The target is the Co-chaperone DjlA N-terminal domain-containing protein from Cytophagales.

Target sequence: MNTNEEVNTLDQSTAEPADLYMGLGSVAYALAKVDGRIQLAEMQTVKELLASVPHGDLALYAFFLRENCGETVEEAYAFGMRRFSNNRKGLTEPLKKQFINILIQIAQAHDDTSRKEQELIKRFRRDLRRL

Starting minibinder sequence: SLRRFFRRLFRSFLRLFASFLRPPDDSGGSSGDEFTRSGSAYFLSLFKAILKLMMKLMIAERRKRQ

This is the structural model for those sequences.
């Protein structure tokens, strides 16, 4: 372990990952909402998963506000995809895979992933490839 | 209704968030302010504080309806 002080000064080129995680939270809301009311198990899973990512507190505040304001699935999905389109350079292939994995875990928060959730995840994979 | 009010306020806030973090690329070349990039951490903290305040107001309003 010899590289404990190789610090890159990339502060202006890496400044805005928050937009990507706001996008994640918005799509997570769309997924959790797609069957109607968000289930308690899904809500707990969203809290856990978003708490472990950068800017998760921002994304969680927005998630809860969407739920309480009755934001539609399509509004939240579109907002999220606009965040990703705005930050293509930061949205690396590993990050896309991580985001898809998070959505799958939310959909599995209860025993069965619904058909609507499966379709939304397929749509998300396709839309991420087309960025 | 109060839900409609918070929805409008939240949507306006999201538009501001999206506009602030937009890359400065199509406003007539590189006329963007480099100070905008260094200030985004400040605005991100402000963003978090405002969302947290909206959450507190929403919770207080929901409790008044009971």
């Amino acid at each position: 372990m010899n590289t404990n002080e190789e610090v890159n000064t990339l502060d202006q080129s890496t400044a805005e990952p928050a937009d990507l995680y706001m996008g994640l939270g918005s799509v997570a809301y769309a997924l959790a909402k797609v069957d109607g009311r968000i289930q308690l198990a899904e809500m707990q899973t969203v809290k856990e998963l978003l708490a472990s990512v950068p800017h998760g507190d921002l994304a969680l505040y927005a998630f809860f506000l969407r739920e309480n304001c009755g934001e539609t699935v399509e509004e939240a999905y579109a907002f999220g995809m606009r965040r990703f389109s705005n930050n293509r350079k930061g949205l690396t292939e590993p990050l896309k895979k991580q985001f898809i994995n998070i959505l799958i875990q939310i959909a599995q928060a209860h025993d069965d992933t619904s058909r609507k959730e499966q379709e939304l995840i397929k749509r998300f994979r396709r839309d991420l490839r087309r960025l | 209704s109060l839900r409609r009010f918070f929805r409008r306020l939240f949507r306006s806030f999201l538009r501001l968030f999206a506009s602030f973090l937009r890359p400065p690329d199509d406003s007539g070349g590189s006329s963007g302010d480099e100070f905008t990039r260094s200030g985004s951490a400040y605005f991100l903290s402000l963003f978090k504080a405002i969302l947290k305040l909206m959450m507190k107001l929403m919770i207080a309003e929901r409790r008044k309806r009971q």

All structures and binding changes described here are computational predictions, not experimental observations.

## Step 1: Positions 21, 51 and 55

The starting design is the first template, the best design so far, and receives Leu21→Met, Leu51→Phe and Met55→Trp. Leu21, on helix 1, grazes target Asp19 and Asn86. On helix 2, Leu51 rests against target Leu58, Tyr61, Ala62 and Leu65, and Met55 against target Tyr61, Phe64 and Leu65.

The predicted effect on binding is strongly detrimental, and the template stays. The variant cannot be placed reliably on the target. Aromatic rings a helical turn apart may overcrowd this hydrophobic patch, though no mutation is isolated.

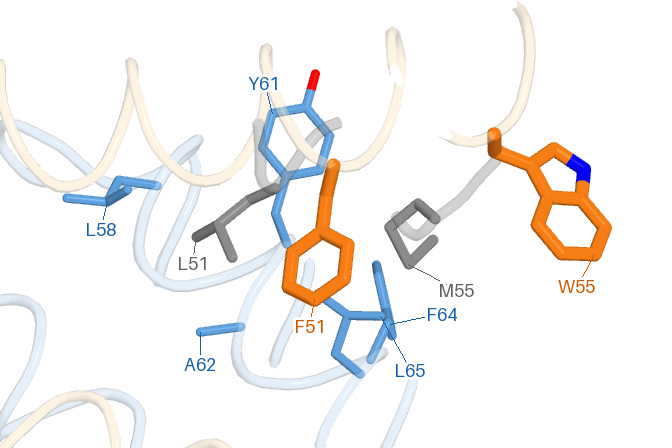
Leu51→Phe and Met55→Trp laid onto the earlier pose, with old side chains gray, new ones orange, and target Leu58, Tyr61, Ala62, Phe64 and Leu65 blue. Each close-up shows one of several predicted models, with close polar atoms joined by dashes; a bond that most other predictions lack is treated as absent in the text.

## Step 2: Positions 15, 19 and 55

This step combines Arg15→Glu, Ser19→Asp and Met55→Leu. Arg15 and Ser19, on helix 1, have no lasting target contact, while Met55 lies against target Tyr61, Phe64 and Leu65.

The combination is a predicted gain for binding and becomes the template. Glu15 lies against target Phe79 and forms salt bridges with target Arg82 and Arg83. Binder Asp19 finds no steady partner, and Leu55 keeps target Phe64 and Leu65. Binder Ala18, Leu21 and Arg22 gain contacts, while Arg3, Phe10 and Phe17 lose some. Replacing a positive charge with a negative one beside the target's arginines plausibly helps, but the credit belongs to the set.

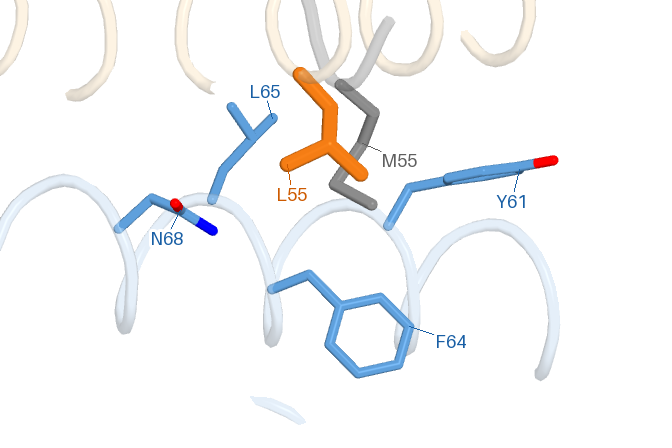
Met55→Leu beside target Tyr61, Phe64, Leu65 and Asn68.

## Step 3: Valine at 51

Leu51→Val shortens a helix 2 side chain that now touches target Tyr61 and Leu65.

Judged against the template, the mutation confers diminished predicted binding and is dropped. Val51 reaches target Leu58, Tyr61 and Leu65, and binder Arg11 and Leu55 pick up target Glu71 and Tyr61 respectively, so the contacts do not explain the loss. Valine may fill the space less snugly, and its β-branching suits a helix less well.

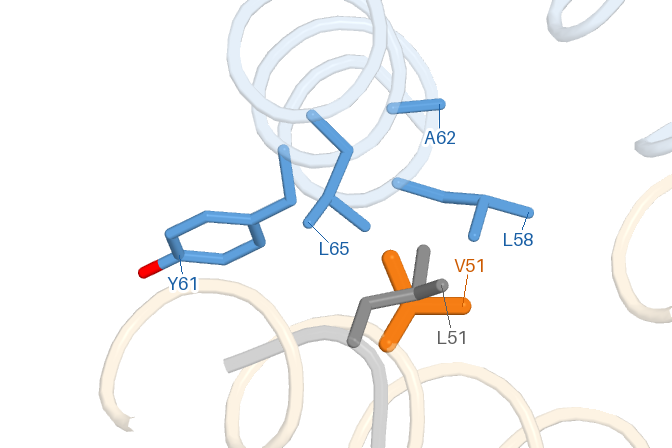
Leu51→Val among target Leu58, Tyr61, Ala62 and Leu65.

## Step 4: Positions 15, 21 and 51

The mutations are Glu15→Lys, Leu21→Ile and Leu51→Arg. Glu15 pairs with target Arg82 and Arg83, Leu21 touches target Ala18 and Asp19, and Leu51 sits on target Tyr61 and Leu65.

For this variant, modelled binding deteriorates sharply, and the template is retained. No dependable bound structure emerges. Lysine would face like charges and arginine would bring a charge into a hydrophobic patch, so either could contribute.

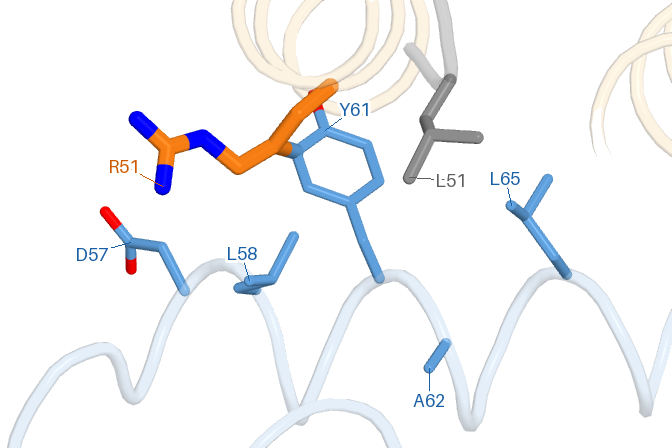
Leu51→Arg with target Asp57, Leu58, Tyr61, Ala62 and Leu65.

## Step 5: Threonine at 55

Leu55→Thr changes the helix 2 residue that covers target Phe64 and Leu65.

After this mutation, the binder is expected to show a loss in affinity relative to the template, so leucine stays. Thr55 touches target Tyr61 and Phe64 but not Leu65, and binder Arg7 loses its salt bridge to target Glu75. A short, partly polar side chain probably covers this surface less well than leucine or methionine, both of which reach Leu65.

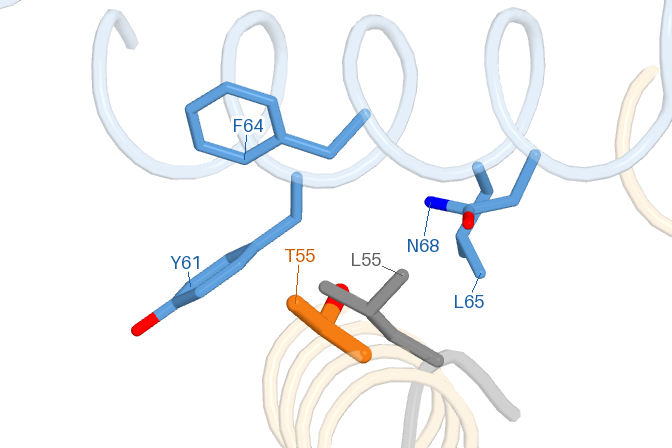
Leu55→Thr near target Tyr61, Phe64, Leu65 and Asn68.

## Step 6: Positions 10, 18 and 51

Phe10→Leu, Ala18→Met and Leu51→Glu come together. On helix 1, Phe10 lies against target Leu65, Arg66 and Cys69, and Ala18 against target Arg83. Leu51 contacts target Tyr61 and Leu65.

Introduced into this binder, the set is a large predicted setback for binding and is discarded. The binding geometry is uncertain. Burying a carboxylate at position 51 is a likely cost, although the lost ring at 10 and added bulk at 18 may also matter.

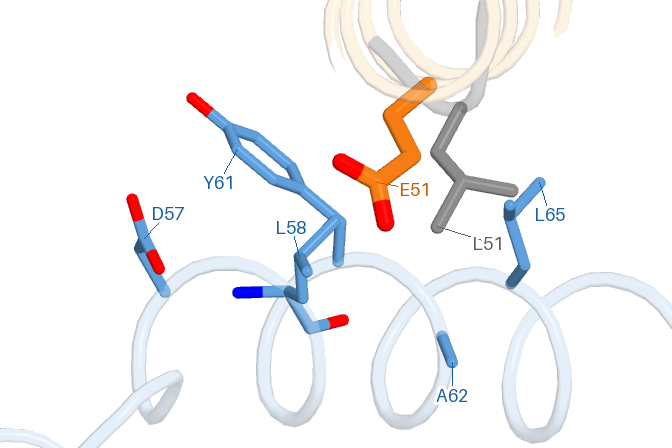
Leu51→Glu laid onto the earlier pose, with target Asp57, Leu58, Tyr61, Ala62 and Leu65.

## Step 7: Phenylalanine at 3

Arg3→Phe replaces a residue early in helix 1 that hydrogen-bonds to the backbone of target Asn68.

The computed effect on binding is about neutral, and the template keeps Arg3. Phe3 leans on target Cys69 instead, suggesting an exchange of one modest peripheral contact for another.

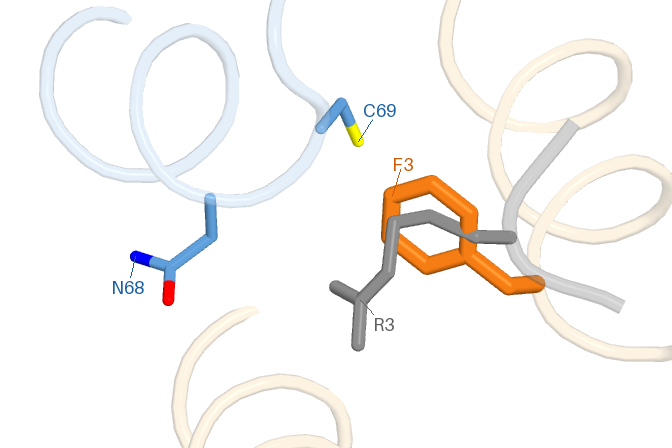
Arg3→Phe beside target Asn68 and Cys69.

## Step 8: Positions 7, 10 and 11

Helix 1 receives Arg7→Glu, Phe10→Asn and Arg11→Met. Both arginines form salt bridges with target Glu75, and Arg7 also touches target Cys69 and hydrogen-bonds to the Gly70 backbone. Phe10 covers target Leu65, Arg66 and Cys69.

These mutations are a predicted loss for binding and are not kept. Glu7 retains only Cys69, Asn10 has no stable partner, and Met11 merely brushes target Arg66 and Glu71. Some packing appears elsewhere, but binder Phe47 loses target Met22 and Leu58, and Leu51 loses target Leu65. Removing both charge pairing and an aromatic contact probably unsettles how the helices sit.

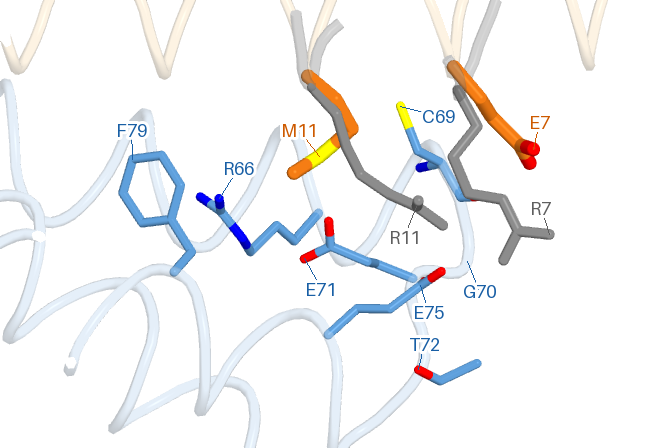
Arg7→Glu and Arg11→Met with target Arg66, Cys69, Gly70, Glu71 and Glu75.

## Step 9: Positions 7, 18 and 52

This step makes Arg7→Asn, Ala18→Glu and Lys52→Trp. Arg7 engages target Cys69, Gly70 and Glu75, Ala18 touches target Arg83, and Lys52, on helix 2, lies along target Tyr61.

Judged against the template, which stays, the set confers greatly diminished predicted binding. Without a trustworthy model of the complex, the cause is open. Losing the Arg7 salt bridge and crowding at 18 or 52 are candidates.

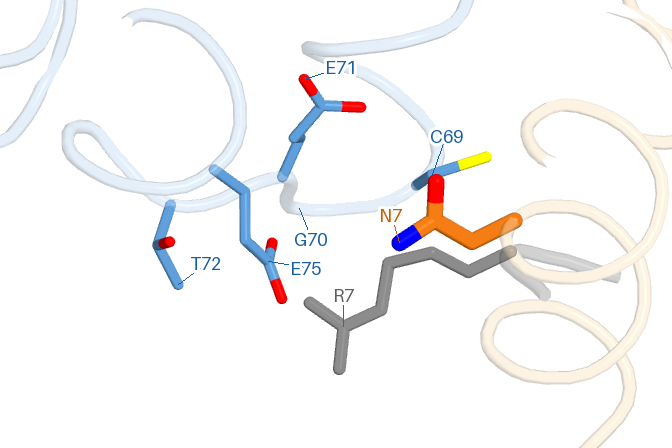
Arg7→Asn laid onto the earlier pose, near target Cys69, Gly70, Glu71, Thr72 and Glu75.

## Step 10: Lysine at 37

Arg37→Lys alters a helix 2 residue that only skims target Thr14.

For this variant, predicted binding persists essentially unchanged, and the template stays. Lys37 makes no lasting contact. The charge is conserved, and the original contact probably contributes little.

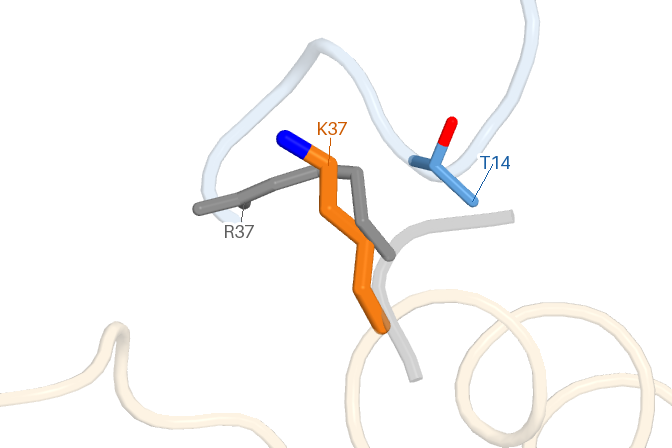
Arg37→Lys near target Thr14.

## Step 11: Positions 3, 14 and 44

Arg3→Phe is combined with Leu14→Arg and Leu44→Asn. Arg3 bonds to the backbone of target Asn68, and Leu14, on helix 1, nestles against target Met22, Ala62 and Phe79. Leu44, on helix 2, lightly contacts target Ala18, His55 and Leu58.

After these mutations, the binder is expected to show a large loss in affinity, and none is kept. Its placement on the target is unresolved. Since Arg3→Phe alone is about neutral, suspicion falls on the others, perhaps on a long cation at 14 close to target Arg66 and Arg82.

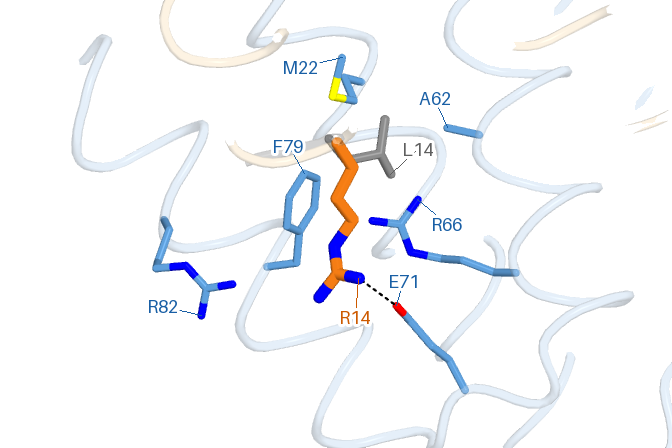
Leu14→Arg among target Met22, Ala62, Arg66, Glu71, Phe79 and Arg82.

## Step 12: Glutamine at 14

Leu14→Gln puts a neutral amide where leucine touches target Met22, Ala62 and Phe79.

Introduced alone, this mutation is a predicted improvement for binding and enters the template. Gln14 stays against target Phe79 and hydrogen-bonds to target Arg66. Elsewhere, binder Arg62 gains a salt bridge with target Glu67, while binder Met54 loses target Leu65. The site seems partly polar: glutamine can pack with its methylenes and accept a hydrogen bond from Arg66, whereas leucine and arginine side chains offer no acceptor.

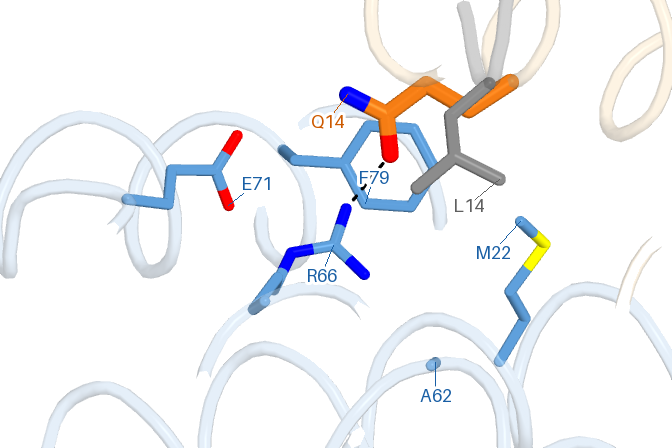
Leu14→Gln with target Met22, Ala62, Arg66, Glu71 and Phe79.

## Step 13: Aspartate at 34

Glu34→Asp shortens a helix 2 residue with no persistent target contact.

The modelled effect on binding is about neutral, and Glu34 stays. Asp34 also has no partner, consistent with a conservative change away from the interface.

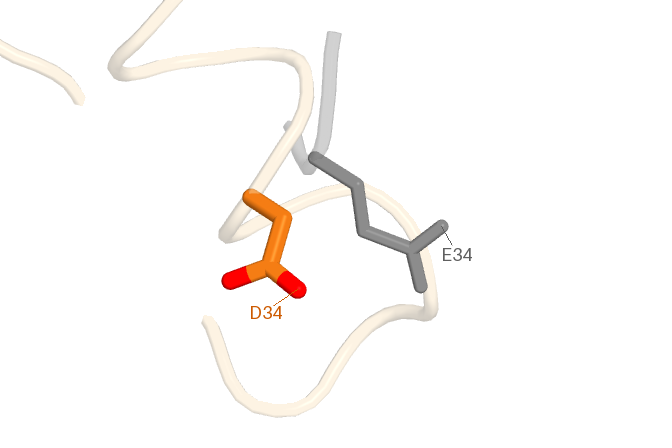
Glu34→Asp with the old binder laid onto the new pose and no target residue close enough to draw.

## Step 14: Positions 3, 34 and 52

The mutations are Arg3→Gly, Glu34→Asp and Lys52→Pro. In this template neither Arg3 nor Glu34 steadily contacts the target, while Lys52 rests on target Tyr61.

The set is a large predicted loss for binding and is dropped. No credible bound arrangement is found. Proline is the leading suspect, since it lacks a backbone amide hydrogen and could distort helix 2 beside Leu51. Glycine may also loosen helix 1.

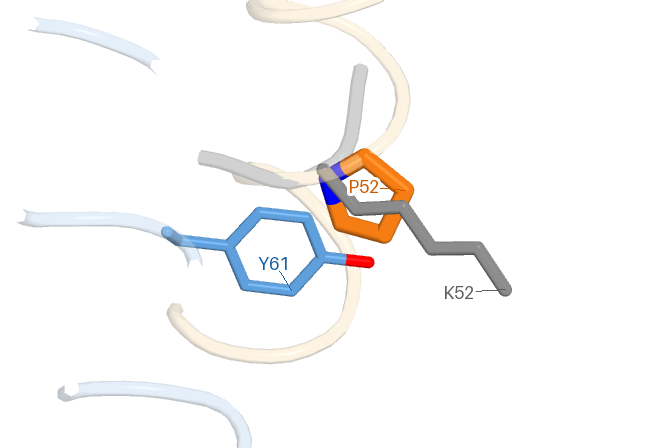
Lys52→Pro beside target Tyr61.

## Step 15: Positions 10, 38 and 44

Phe10→Ile accompanies Ser38→Thr and Leu44→Met. Phe10 contacts target Leu65, Arg66 and Cys69. On helix 2, Ser38 has no regular partner and Leu44 touches target Ala18.

Judged against the template, the combination confers much weaker predicted binding and is set aside. Its contacts cannot be assigned reliably. Every variant lacking Phe10 fares worse, suggesting that the flat ring matters, but each carries other mutations too.

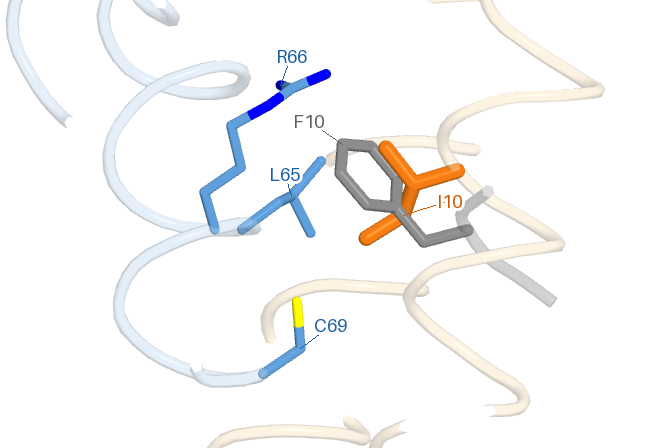
Phe10→Ile with target Leu65, Arg66 and Cys69.

## Step 16: Arginine at 51

Leu51→Arg now comes alone, replacing the leucine against target Tyr61 and Leu65.

For this variant, computed binding deteriorates severely, and leucine stays. No convincing complex forms, probably because a long, charged side chain cannot settle into the hydrophobic patch. This mutation could by itself account for step 4, which therefore says little about Lys15 or Ile21.

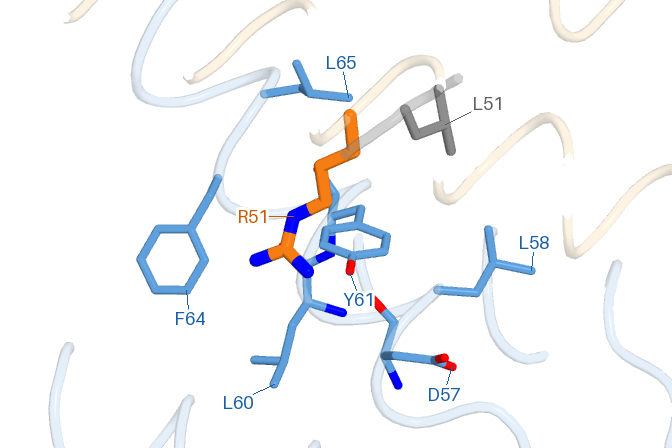
Leu51→Arg laid onto the earlier pose, with target Asp57, Leu58, Tyr61, Phe64 and Leu65.

## Step 17: Positions 22, 25 and 46

Arg22→Gly and Asp25→Ser in the loop join Leu46→Thr on helix 2. Arg22 touches target Asn86, while the others have no sustained target contact.

After these mutations, the binder is expected to show a gain in affinity, and it becomes the template. Gly22 only grazes target Asp19, and Ser25 and Thr46 remain without partners. Binder Ala18 gains target Phe79, while Glu15 loses Phe79 and its salt bridge with target Arg83. These contacts do not readily explain the gain. A more flexible loop might let helix 1 resettle, but no mutation is isolated.

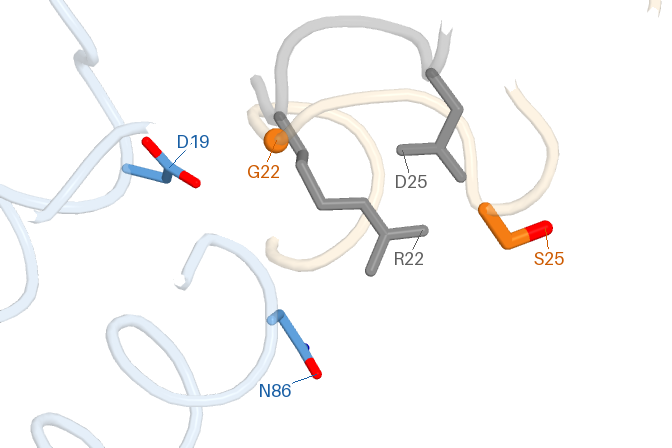
Arg22→Gly and Asp25→Ser with target Asp19 and Asn86.

## Step 18: Positions 16, 29 and 38

This step makes Leu16→Val on helix 1, Gly29→Lys in the loop and Ser38→Arg on helix 2. None of the original residues steadily touches the target.

Introduced into this binder, the set is a roughly neutral change for predicted binding and is not adopted. The new side chains also find no partners, which probably explains the tolerance.

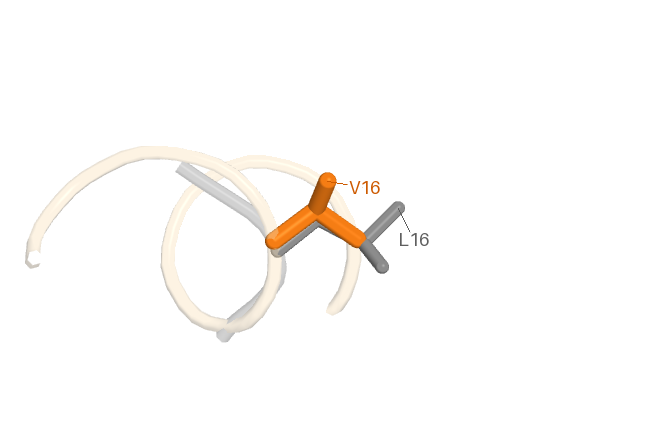
Leu16→Val, with no target residue near enough to draw.

## The resulting design

The best design is the template from step 17, predicted to bind far better than the start. It carries Leu14→Gln, Arg15→Glu, Ser19→Asp, Arg22→Gly, Asp25→Ser, Leu46→Thr and Met55→Leu.

Final sequence: SLRRFFRRLFRSFQELFADFLGPPSDSGGSSGDEFTRSGSAYFLSTFKAILKLMLKLMIAERRKRQ

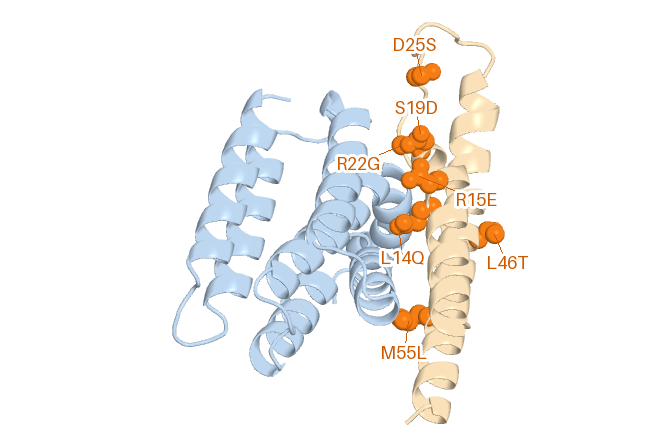
The whole final complex, with the target pale blue, the binder pale orange and side chains that differ from the start as orange spheres.

## What this target wants

The predictions favor a hydrophobic face on helix 2 against target Leu58, Tyr61, Phe64 and Leu65. Leucine is preferred at binder position 51 over valine and especially arginine, and at 55 over threonine. Binder Phe47, Lys52 and Met58 extend this packing, while Lys48 and Arg62 flank it with salt bridges to target Asp57 and Glu67.

On helix 1, the predictions favor glutamine at 14, a neutral hydrogen-bond acceptor for target Arg66 that also lies against target Met22 and Phe79 in the final model. Combined mutations give less direct support for an aromatic ring at 10 and for matching charges: arginines at 7 and 11 toward target Glu75, and acids at 15 and 19, which in the final model pair with target Arg82 and Arg83 respectively. Alanine at 18 fits against target Phe79 and Arg83.

The predictions argue against charge at 51 and shorter, β-branched residues at 51 or 55. More tentatively, they disfavor large aromatics at those positions, arginine at 14, bulk at 18 and proline within helix 2. Binder positions 3, 16, 29, 34, 37 and 38 each accept a substitution with little predicted effect, so the interface appears to depend far more on nonpolar packing around target Leu65 and well-matched polar partners alongside it.